The target is Sfp, the 4'-phosphopantetheinyl transferase of Bacillus subtilis: MKIYGIYMDRPLSQEENERFMSFISPEKREKCRRFYHKEDAHRTLLGDVLVRSVISRQYQLDKSDIRFSTQEYGKPCIPDLPDAHFNISHSGRWVICAFDSQPIGIDIEKTKPISLEIAKRFFSKTEYSDLLAKDKDEQTDYFYHLWSMKESFIKQEGKGLSLPLDSFSVRLHQDGQVSIELPDSHSPCYIKTYEVDPGYKMAVCAAHPDFPEDITMVSYEELL

The starting design is an 85-residue minibinder: MDSVEKRQVVYSLAEVAEKAGNQEVANRVKRIFSKNEEEFFALFRELGEEVLDLAEEYGDEELIQRAKDTIARFEELEEADRAFQ

The two are predicted to dock like this:
Amino acid sequence: MKIYGIYMDRPLSQEENERFMSFISPEKREKCRRFYHKEDAHRTLLGDVLVRSVISRQYQLDKSDIRFSTQEYGKPCIPDLPDAHFNISHSGRWVICAFDSQPIGIDIEKTKPISLEIAKRFFSKTEYSDLLAKDKDEQTDYFYHLWSMKESFIKQEGKGLSLPLDSFSVRLHQDGQVSIELPDSHSPCYIKTYEVDPGYKMAVCAAHPDFPEDITMVSYEELL
Amino acid sequence: MDSVEKRQVVYSLAEVAEKAGNQEVANRVKRIFSKNEEEFFALFRELGEEVLDLAEEYGDEELIQRAKDTIARFEELEEADRAFQ
Repeated sequence: MKIYGIYMDRPLSQEENERFMSFISPEKREKCRRFYHKEDAHRTLLGDVLVRSVISRQYQLDKSDIRFSTQEYGKPCIPDLPDAHFNISHSGRWVICAFDSQPIGIDIEKTKPISLEIAKRFFSKTEYSDLLAKDKDEQTDYFYHLWSMKESFIKQEGKGLSLPLDSFSVRLHQDGQVSIELPDSHSPCYIKTYEVDPGYKMAVCAAHPDFPEDITMVSYEELL
Repeated sequence: MDSVEKRQVVYSLAEVAEKAGNQEVANRVKRIFSKNEEEFFALFRELGEEVLDLAEEYGDEELIQRAKDTIARFEELEEADRAFQ
């Protein structure tokens, strides 16, 4: 299992943008040009290039020769490399990617004030009770811990919104361990949280417990 | 639009389609969640109109109102997103 992160400490230069754009598909270049916000385009571009960079190195391919597709619920894949499992997430200044030999999910969320009504709607009864038991100044953080853990699980499953968020329960314990409760018999899965930035919550869901202790930081220069 | 807001509007719209008896449309709505921002906005607008039509054909006033409220919420979120330029 490998986990990489890019922290966008500055905007892409014009030269960097042009170089990264040259690695991606013509269709993706057009999509990136159509973004209303330049920062959204840069996050999308960096996510694509990060995956291309890791896969090209591992499989000894040119970055531009990697062909992406999407699964039924929109999870990106590389049909030519069916054993290369990966998942991408970005939020705010972070672009993250996870890679494994088995299905993997990753999620990062910039925290902001929450609605308990939204939490009541989407979380299981147990999870909502856990959230309400937190001190009010901790509730936003715990909401996004739950959210990122649950999203990482959904993304690892690859079933999109066909798997209701309230159909399973996750809990972040004070020791940093994560437990998962599922309604039926399920293949083993494991979740780990990563504290990469106090303004964000991040989780990874995998088919095995061999999580790296830390993520690997990648600079723009390392992607060129 | 963050993933919490996206899930809120996508899930609400898909539920209307499902309760109006059209699981195929509900599934199509769910699949737009993973689209990029620009594709998401365009596809949600199209599916929002389709789901509203389904609710009207089904004839349930509660489902019709839920579709309208969901579309209005989406329009608020889209407008707020564009205003931060």

The binder's first helix lies against a largely hydrophobic target surface formed by Ile118, Phe122, Phe143, Trp147, Leu161 and Leu165, with charged Lys112, Arg121 and Glu151 nearby. Its second helix reaches target Tyr73 and Leu161, while its third and fourth meet the target loop from Phe35 to His37. All structures and outcomes here are computed, and none has been measured.

Q: In the starting design, binder Ser12 hydrogen-bonds to target Arg121, while binder Glu38 rests on target Phe35 and hydrogen-bonds to the backbone of Tyr36. How would binding shift with p.Ser12Gln and p.Glu38Met?

A: It would likely weaken, so the start remains the current lead. The variant cannot be placed reliably on the target. Losing either hydrogen bond could be responsible, but the mutations cannot be judged separately.

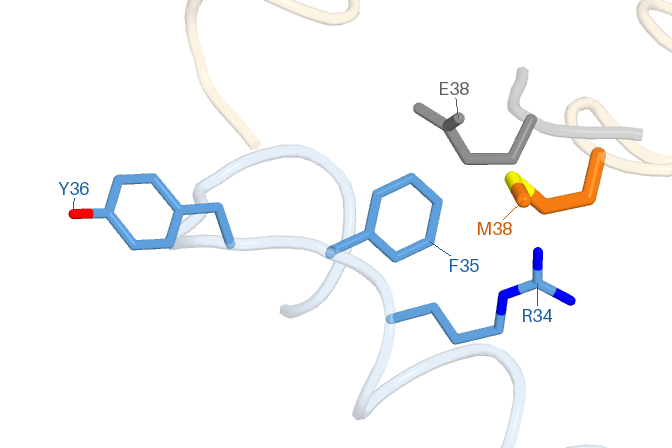
The p.Glu38Met site, with the old side chain in gray, the new one in orange, and target Arg34, Phe35 and Tyr36 in blue. Only one of the repeated predictions is pictured each time, with dashes for its possible hydrogen bonds; some don't hold up in repeat predictions, and the text doesn't count them.

Q: Binder Arg7, in the first helix, lies against target Phe122, Trp147 and Leu165 and forms a salt bridge with Glu151. Binder Phe84, in the tail, only grazes target His37. How does a variant with p.Arg7Tyr and p.Phe84Ser compare with the current lead?

A: It probably outperforms it by a wide margin, and both mutations are kept. Tyr7 gives up the salt bridge, retains the hydrophobic partners and adds target Leu161, while Ser84 remains peripheral. An aromatic ring plausibly suits this nonpolar pocket better than a charged group, although the trial does not isolate that change.

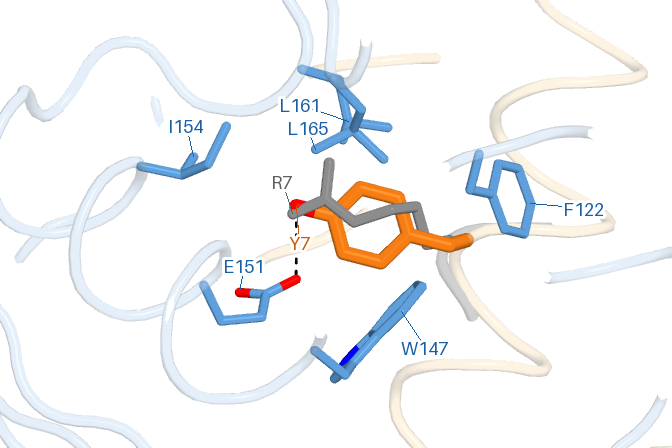
The p.Arg7Tyr site among target Phe122, Trp147, Glu151, Leu161 and Leu165.

Q: In the third helix, binder Glu38 contacts target Phe35 and Tyr36, hydrogen-bonding to the latter's backbone, and binder Glu39 pairs with target Lys31. Might p.Glu38Met with p.Glu39Tyr be expected to bind more poorly?

A: Yes, poorer binding is expected, and neither is kept. Met38 now touches target Arg34 instead, and Tyr39 leans on Lys31 without a salt bridge. Both variants containing Met38 have lost ground, which suggests that this edge prefers polar partners, though each carries another mutation.

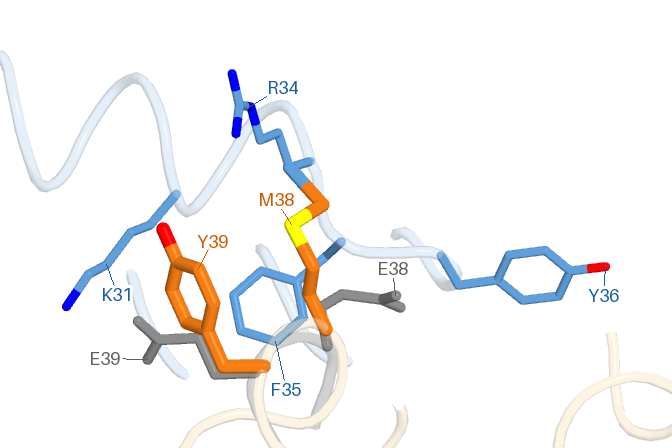
The p.Glu38Met and p.Glu39Tyr sites beside target Lys31, Arg34, Phe35 and Tyr36.

Q: Binder Ser34, in the second helix, hydrogen-bonds to the backbone of target Tyr73 and touches Gly74. What consequence does p.Ser34Gly have?

A: Essentially none is predicted, and the current lead keeps serine. Gly34 hardly reaches either residue. The hydrogen bond may be worth little, or small gains elsewhere, such as binder Val4 meeting target Ile114, may offset its loss.

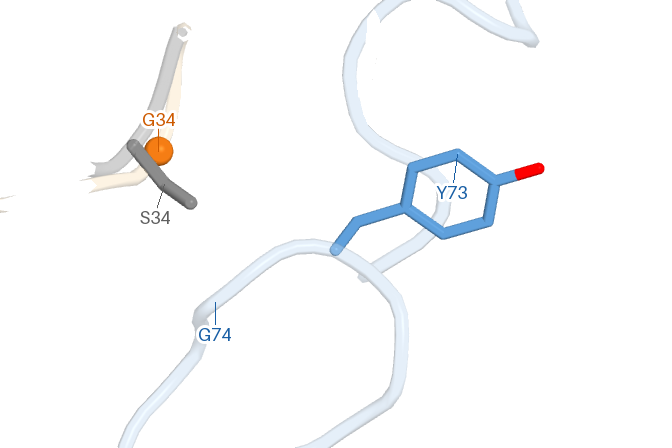
The p.Ser34Gly site beside target Tyr73 and Gly74.

Q: The binder's terminal Gln85 rests against target His37 and hydrogen-bonds to it. Is it true, as a colleague thinks, that p.Gln85Asn would weaken binding?

A: No, predicted binding is comparable, and Gln85 stays. The shorter asparagine only brushes target His37 and Glu39, but the backbone of binder Ser84 picks up a hydrogen bond to His37. The tail seems able to trade one contact for another.

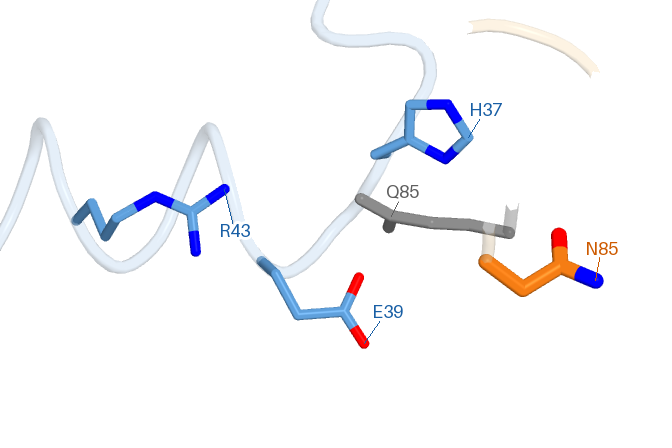
The p.Gln85Asn site near target His37, Glu39 and Arg43.

Q: Binder Arg82, in the fourth helix, lies against target Tyr36. How would binding shift if the binder took on p.Arg82Tyr?

A: It would likely weaken a great deal, so arginine stays. Tyr82 still touches Tyr36 and adds a backbone hydrogen bond to target His37, so the local contacts do not explain the drop. Distant losses may contribute: the salt bridges from binder Glu15 to target Arg121 and from binder Arg31 to target Glu72 disappear.

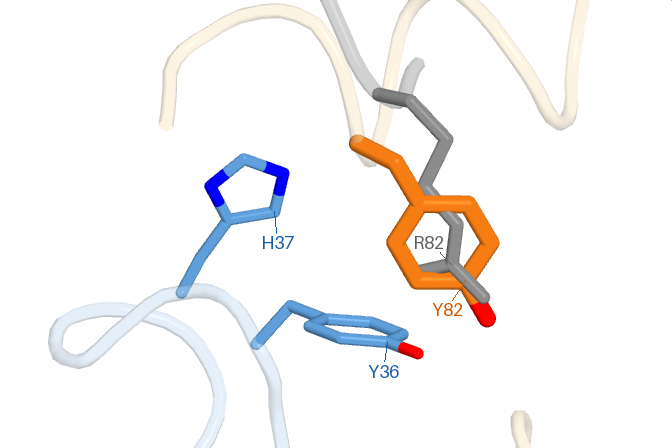
The p.Arg82Tyr site beside target Tyr36 and His37.

Q: Binder Asp2, just ahead of the first helix, forms a salt bridge with target Lys112, and binder Ser34 bonds to the backbone of target Tyr73. How do p.Asp2Trp and p.Ser34Ala together fare against the current lead?

A: They probably underperform it badly, and both are dropped. No dependable bound arrangement emerges. Since glycine is tolerated at position 34, suspicion falls on replacing a small, charge-paired aspartate with bulky tryptophan, though alanine is not tested alone.

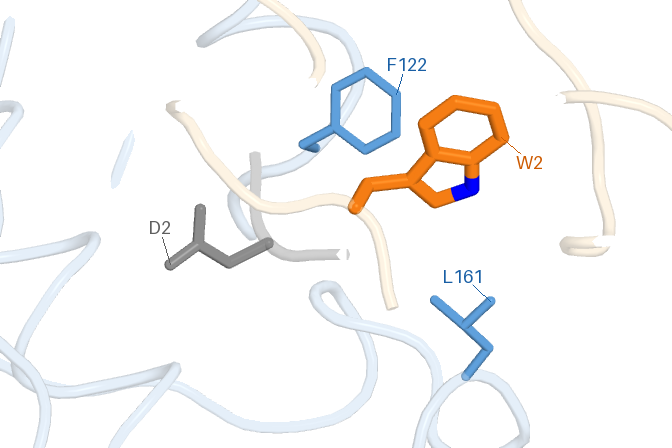
The p.Asp2Trp site, with the old binder laid onto the new pose and target Phe122 and Leu161 drawn.

Q: Binder Tyr11, in the first helix, touches target Phe122. Might the p.Tyr11Ile variant be expected to bind more poorly?

A: No, it is predicted to bind better, and it becomes the current lead. Ile11 keeps Phe122 and also reaches target Leu161. A compact, branched hydrocarbon appears to fit between these nonpolar residues better than a long phenolic side chain does.

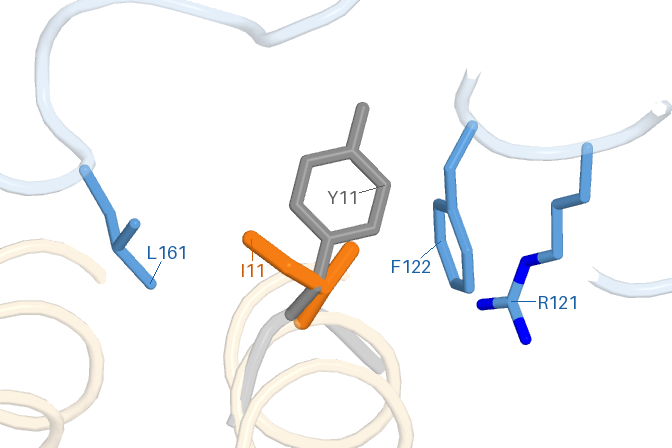
The p.Tyr11Ile site near target Arg121, Phe122 and Leu161.

Q: Binder Val4 nestles among target Ile118, Phe143, Tyr144 and Trp147, and binder Lys30, in the second helix, lies on target Leu161. What follows from p.Val4Ile with p.Lys30Trp?

A: Modelled binding becomes much weaker, and the current lead stands. The binder docks differently: Ile4 retains only Tyr144 and Trp147, while Trp30 meets target Arg121 and Phe122. Added bulk at either position may prevent the first helix from seating as before.

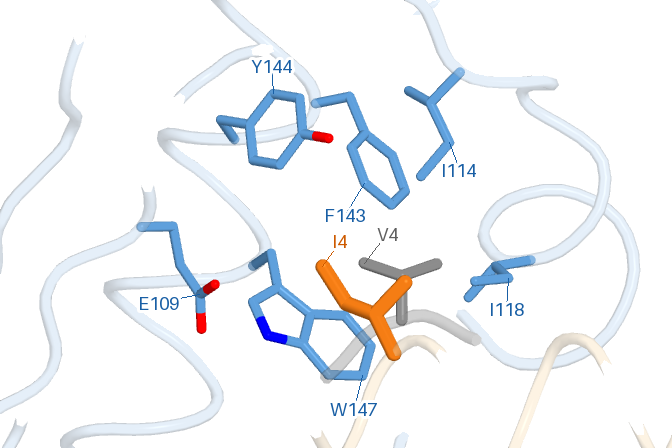
The p.Val4Ile site with target Ile114, Ile118, Phe143, Tyr144 and Trp147.

Q: Binder Tyr7 contacts target Phe122, Trp147, Leu161 and Leu165, and binder Asn36, in a loop, touches target Phe35. A colleague expects p.Tyr7Ile with p.Asn36Tyr to weaken binding. Does the prediction agree?

A: Yes, and the predicted loss is large, so neither is kept. Ile7 has the same partners, but the binder's new Tyr36 reaches target Gly74, Lys75, Pro76 and Lys155 and hydrogen-bonds to Asn87. The binder shifts, and its Val4 loses target Ile118 and Phe143. Either the missing ring at position 7 or the added one at 36 could be unsettling the hydrophobic fit.

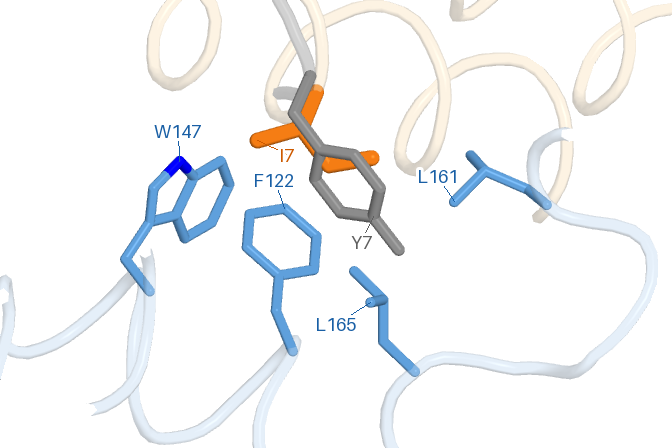
The p.Tyr7Ile site among target Phe122, Trp147, Leu161 and Leu165.

Q: Binder Tyr7 occupies that same pocket, and binder Phe33, in the second helix, lies against target Glu151 and Leu161. How would binding shift with p.Tyr7Val and p.Phe33Tyr?

A: It would likely weaken sharply, leaving the current lead unchanged. The complex is too uncertain for its contacts to be read. Valine may be too small to replace the ring at position 7, but this pair alone cannot assign blame.

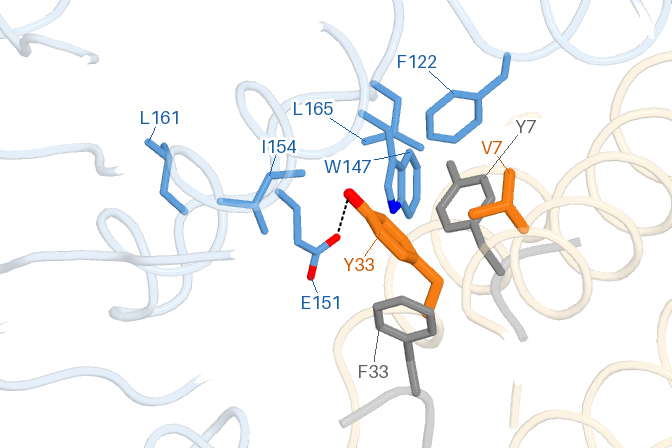
The p.Tyr7Val and p.Phe33Tyr sites with target Phe122, Trp147, Glu151, Leu161 and Leu165.

Q: Binder Arg31, in the second helix, forms a salt bridge with target Glu72. How does p.Arg31Tyr compare with the current lead?

A: It probably underperforms it, so arginine stays. Tyr31 rests on target Tyr73 but cannot pair charges with Glu72, and binder Val4 and Ile11 lose target Ile118 and Phe122, respectively. The aromatic contact apparently fails to repay those losses.

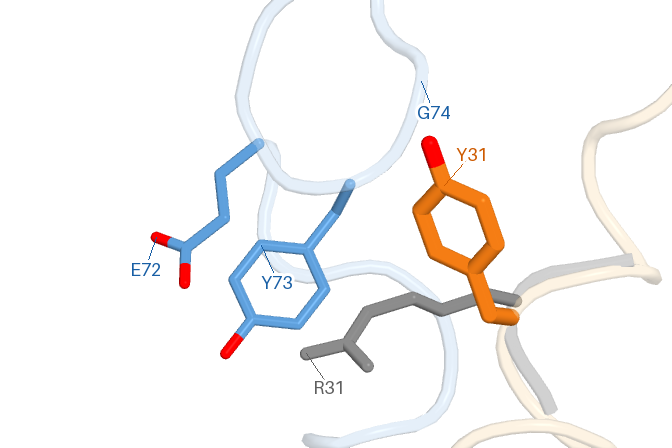
The p.Arg31Tyr site beside target Glu72, Tyr73 and Gly74.

Q: Binder Gln8, in the first helix, touches target Phe122, and binder Phe33 touches target Glu151 and Leu161. Might p.Gln8Val with p.Phe33Tyr be expected to bind more poorly?

A: No, better binding is expected, and both enter the current lead. Val8 contacts target Ile118 as well as Phe122, while Tyr33 keeps its neighbors and adds a hydrogen bond to Glu151. Both make chemical sense, but neither is isolated. Because Tyr33 is accommodated here, Val7 looks the likelier cause of the earlier loss.

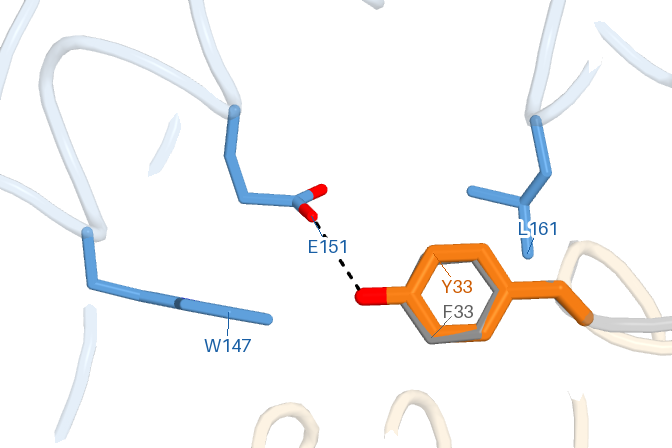
The p.Phe33Tyr site near target Trp147, Glu151 and Leu161.

Q: Binder Tyr7 still sits among target Phe122, Trp147, Leu161 and Leu165. What consequence does p.Tyr7Phe have?

A: Predicted binding is about the same, and tyrosine stays. Phe7 meets the same residues, which suggests that the ring does the work and the hydroxyl adds little.

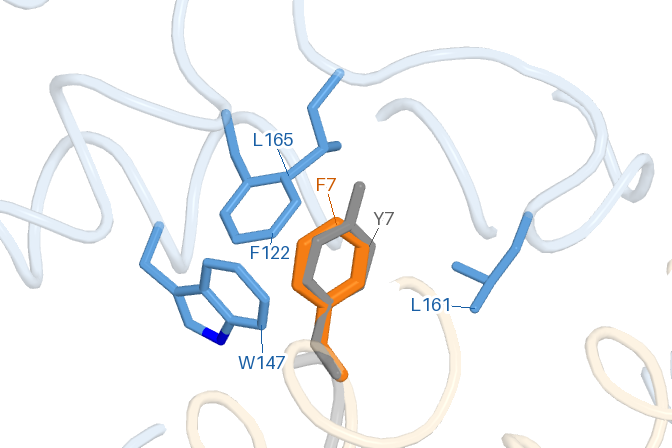
The p.Tyr7Phe site among target Phe122, Trp147, Leu161 and Leu165.

The best design overall carries p.Arg7Tyr, p.Gln8Val, p.Tyr11Ile, p.Phe33Tyr and p.Phe84Ser. It is predicted to bind far better than the start, with a confidently modelled interface.

Its sequence is: MDSVEKYVVVISLAEVAEKAGNQEVANRVKRIYSKNEEEFFALFRELGEEVLDLAEEYGDEELIQRAKDTIARFEELEEADRASQ

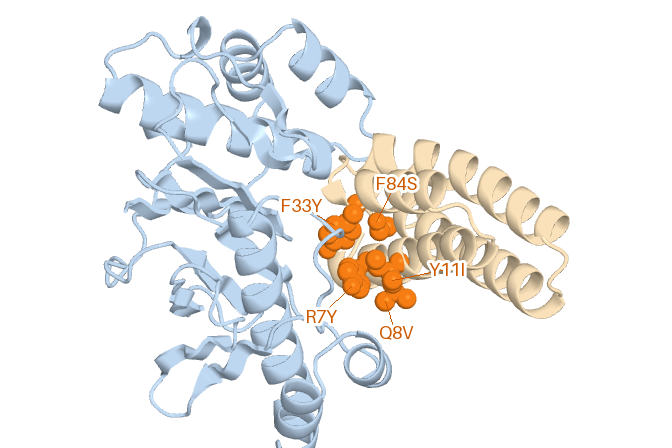
The whole final complex, with the target in pale blue, the binder in pale orange and the side chains that differ from the start as orange spheres.

The predictions favor a first helix with a closely fitted hydrophobic face: valine at binder positions 4 and 8, tyrosine or phenylalanine at 7, and isoleucine at 11, together covering target Ile118, Phe122, Trp147 and Leu161. Beside them, binder Tyr33 offers target Glu151 a hydrogen bond. The support for positions 4, 8 and 33 comes from paired mutations and is less direct.

Around that core, the predictions favor keeping the binder's charged residues: Asp2 for target Lys112, Arg31 for target Glu72, Glu39 for target Lys31, and Glu38 and Arg82 against target Tyr36. Binder positions 34 and 85 each tolerate a smaller residue. The changes to avoid are swapping those peripheral charges for aromatics, replacing the ring at position 7 with a small aliphatic group, and adding bulk that moves the binder off its hydrophobic seat.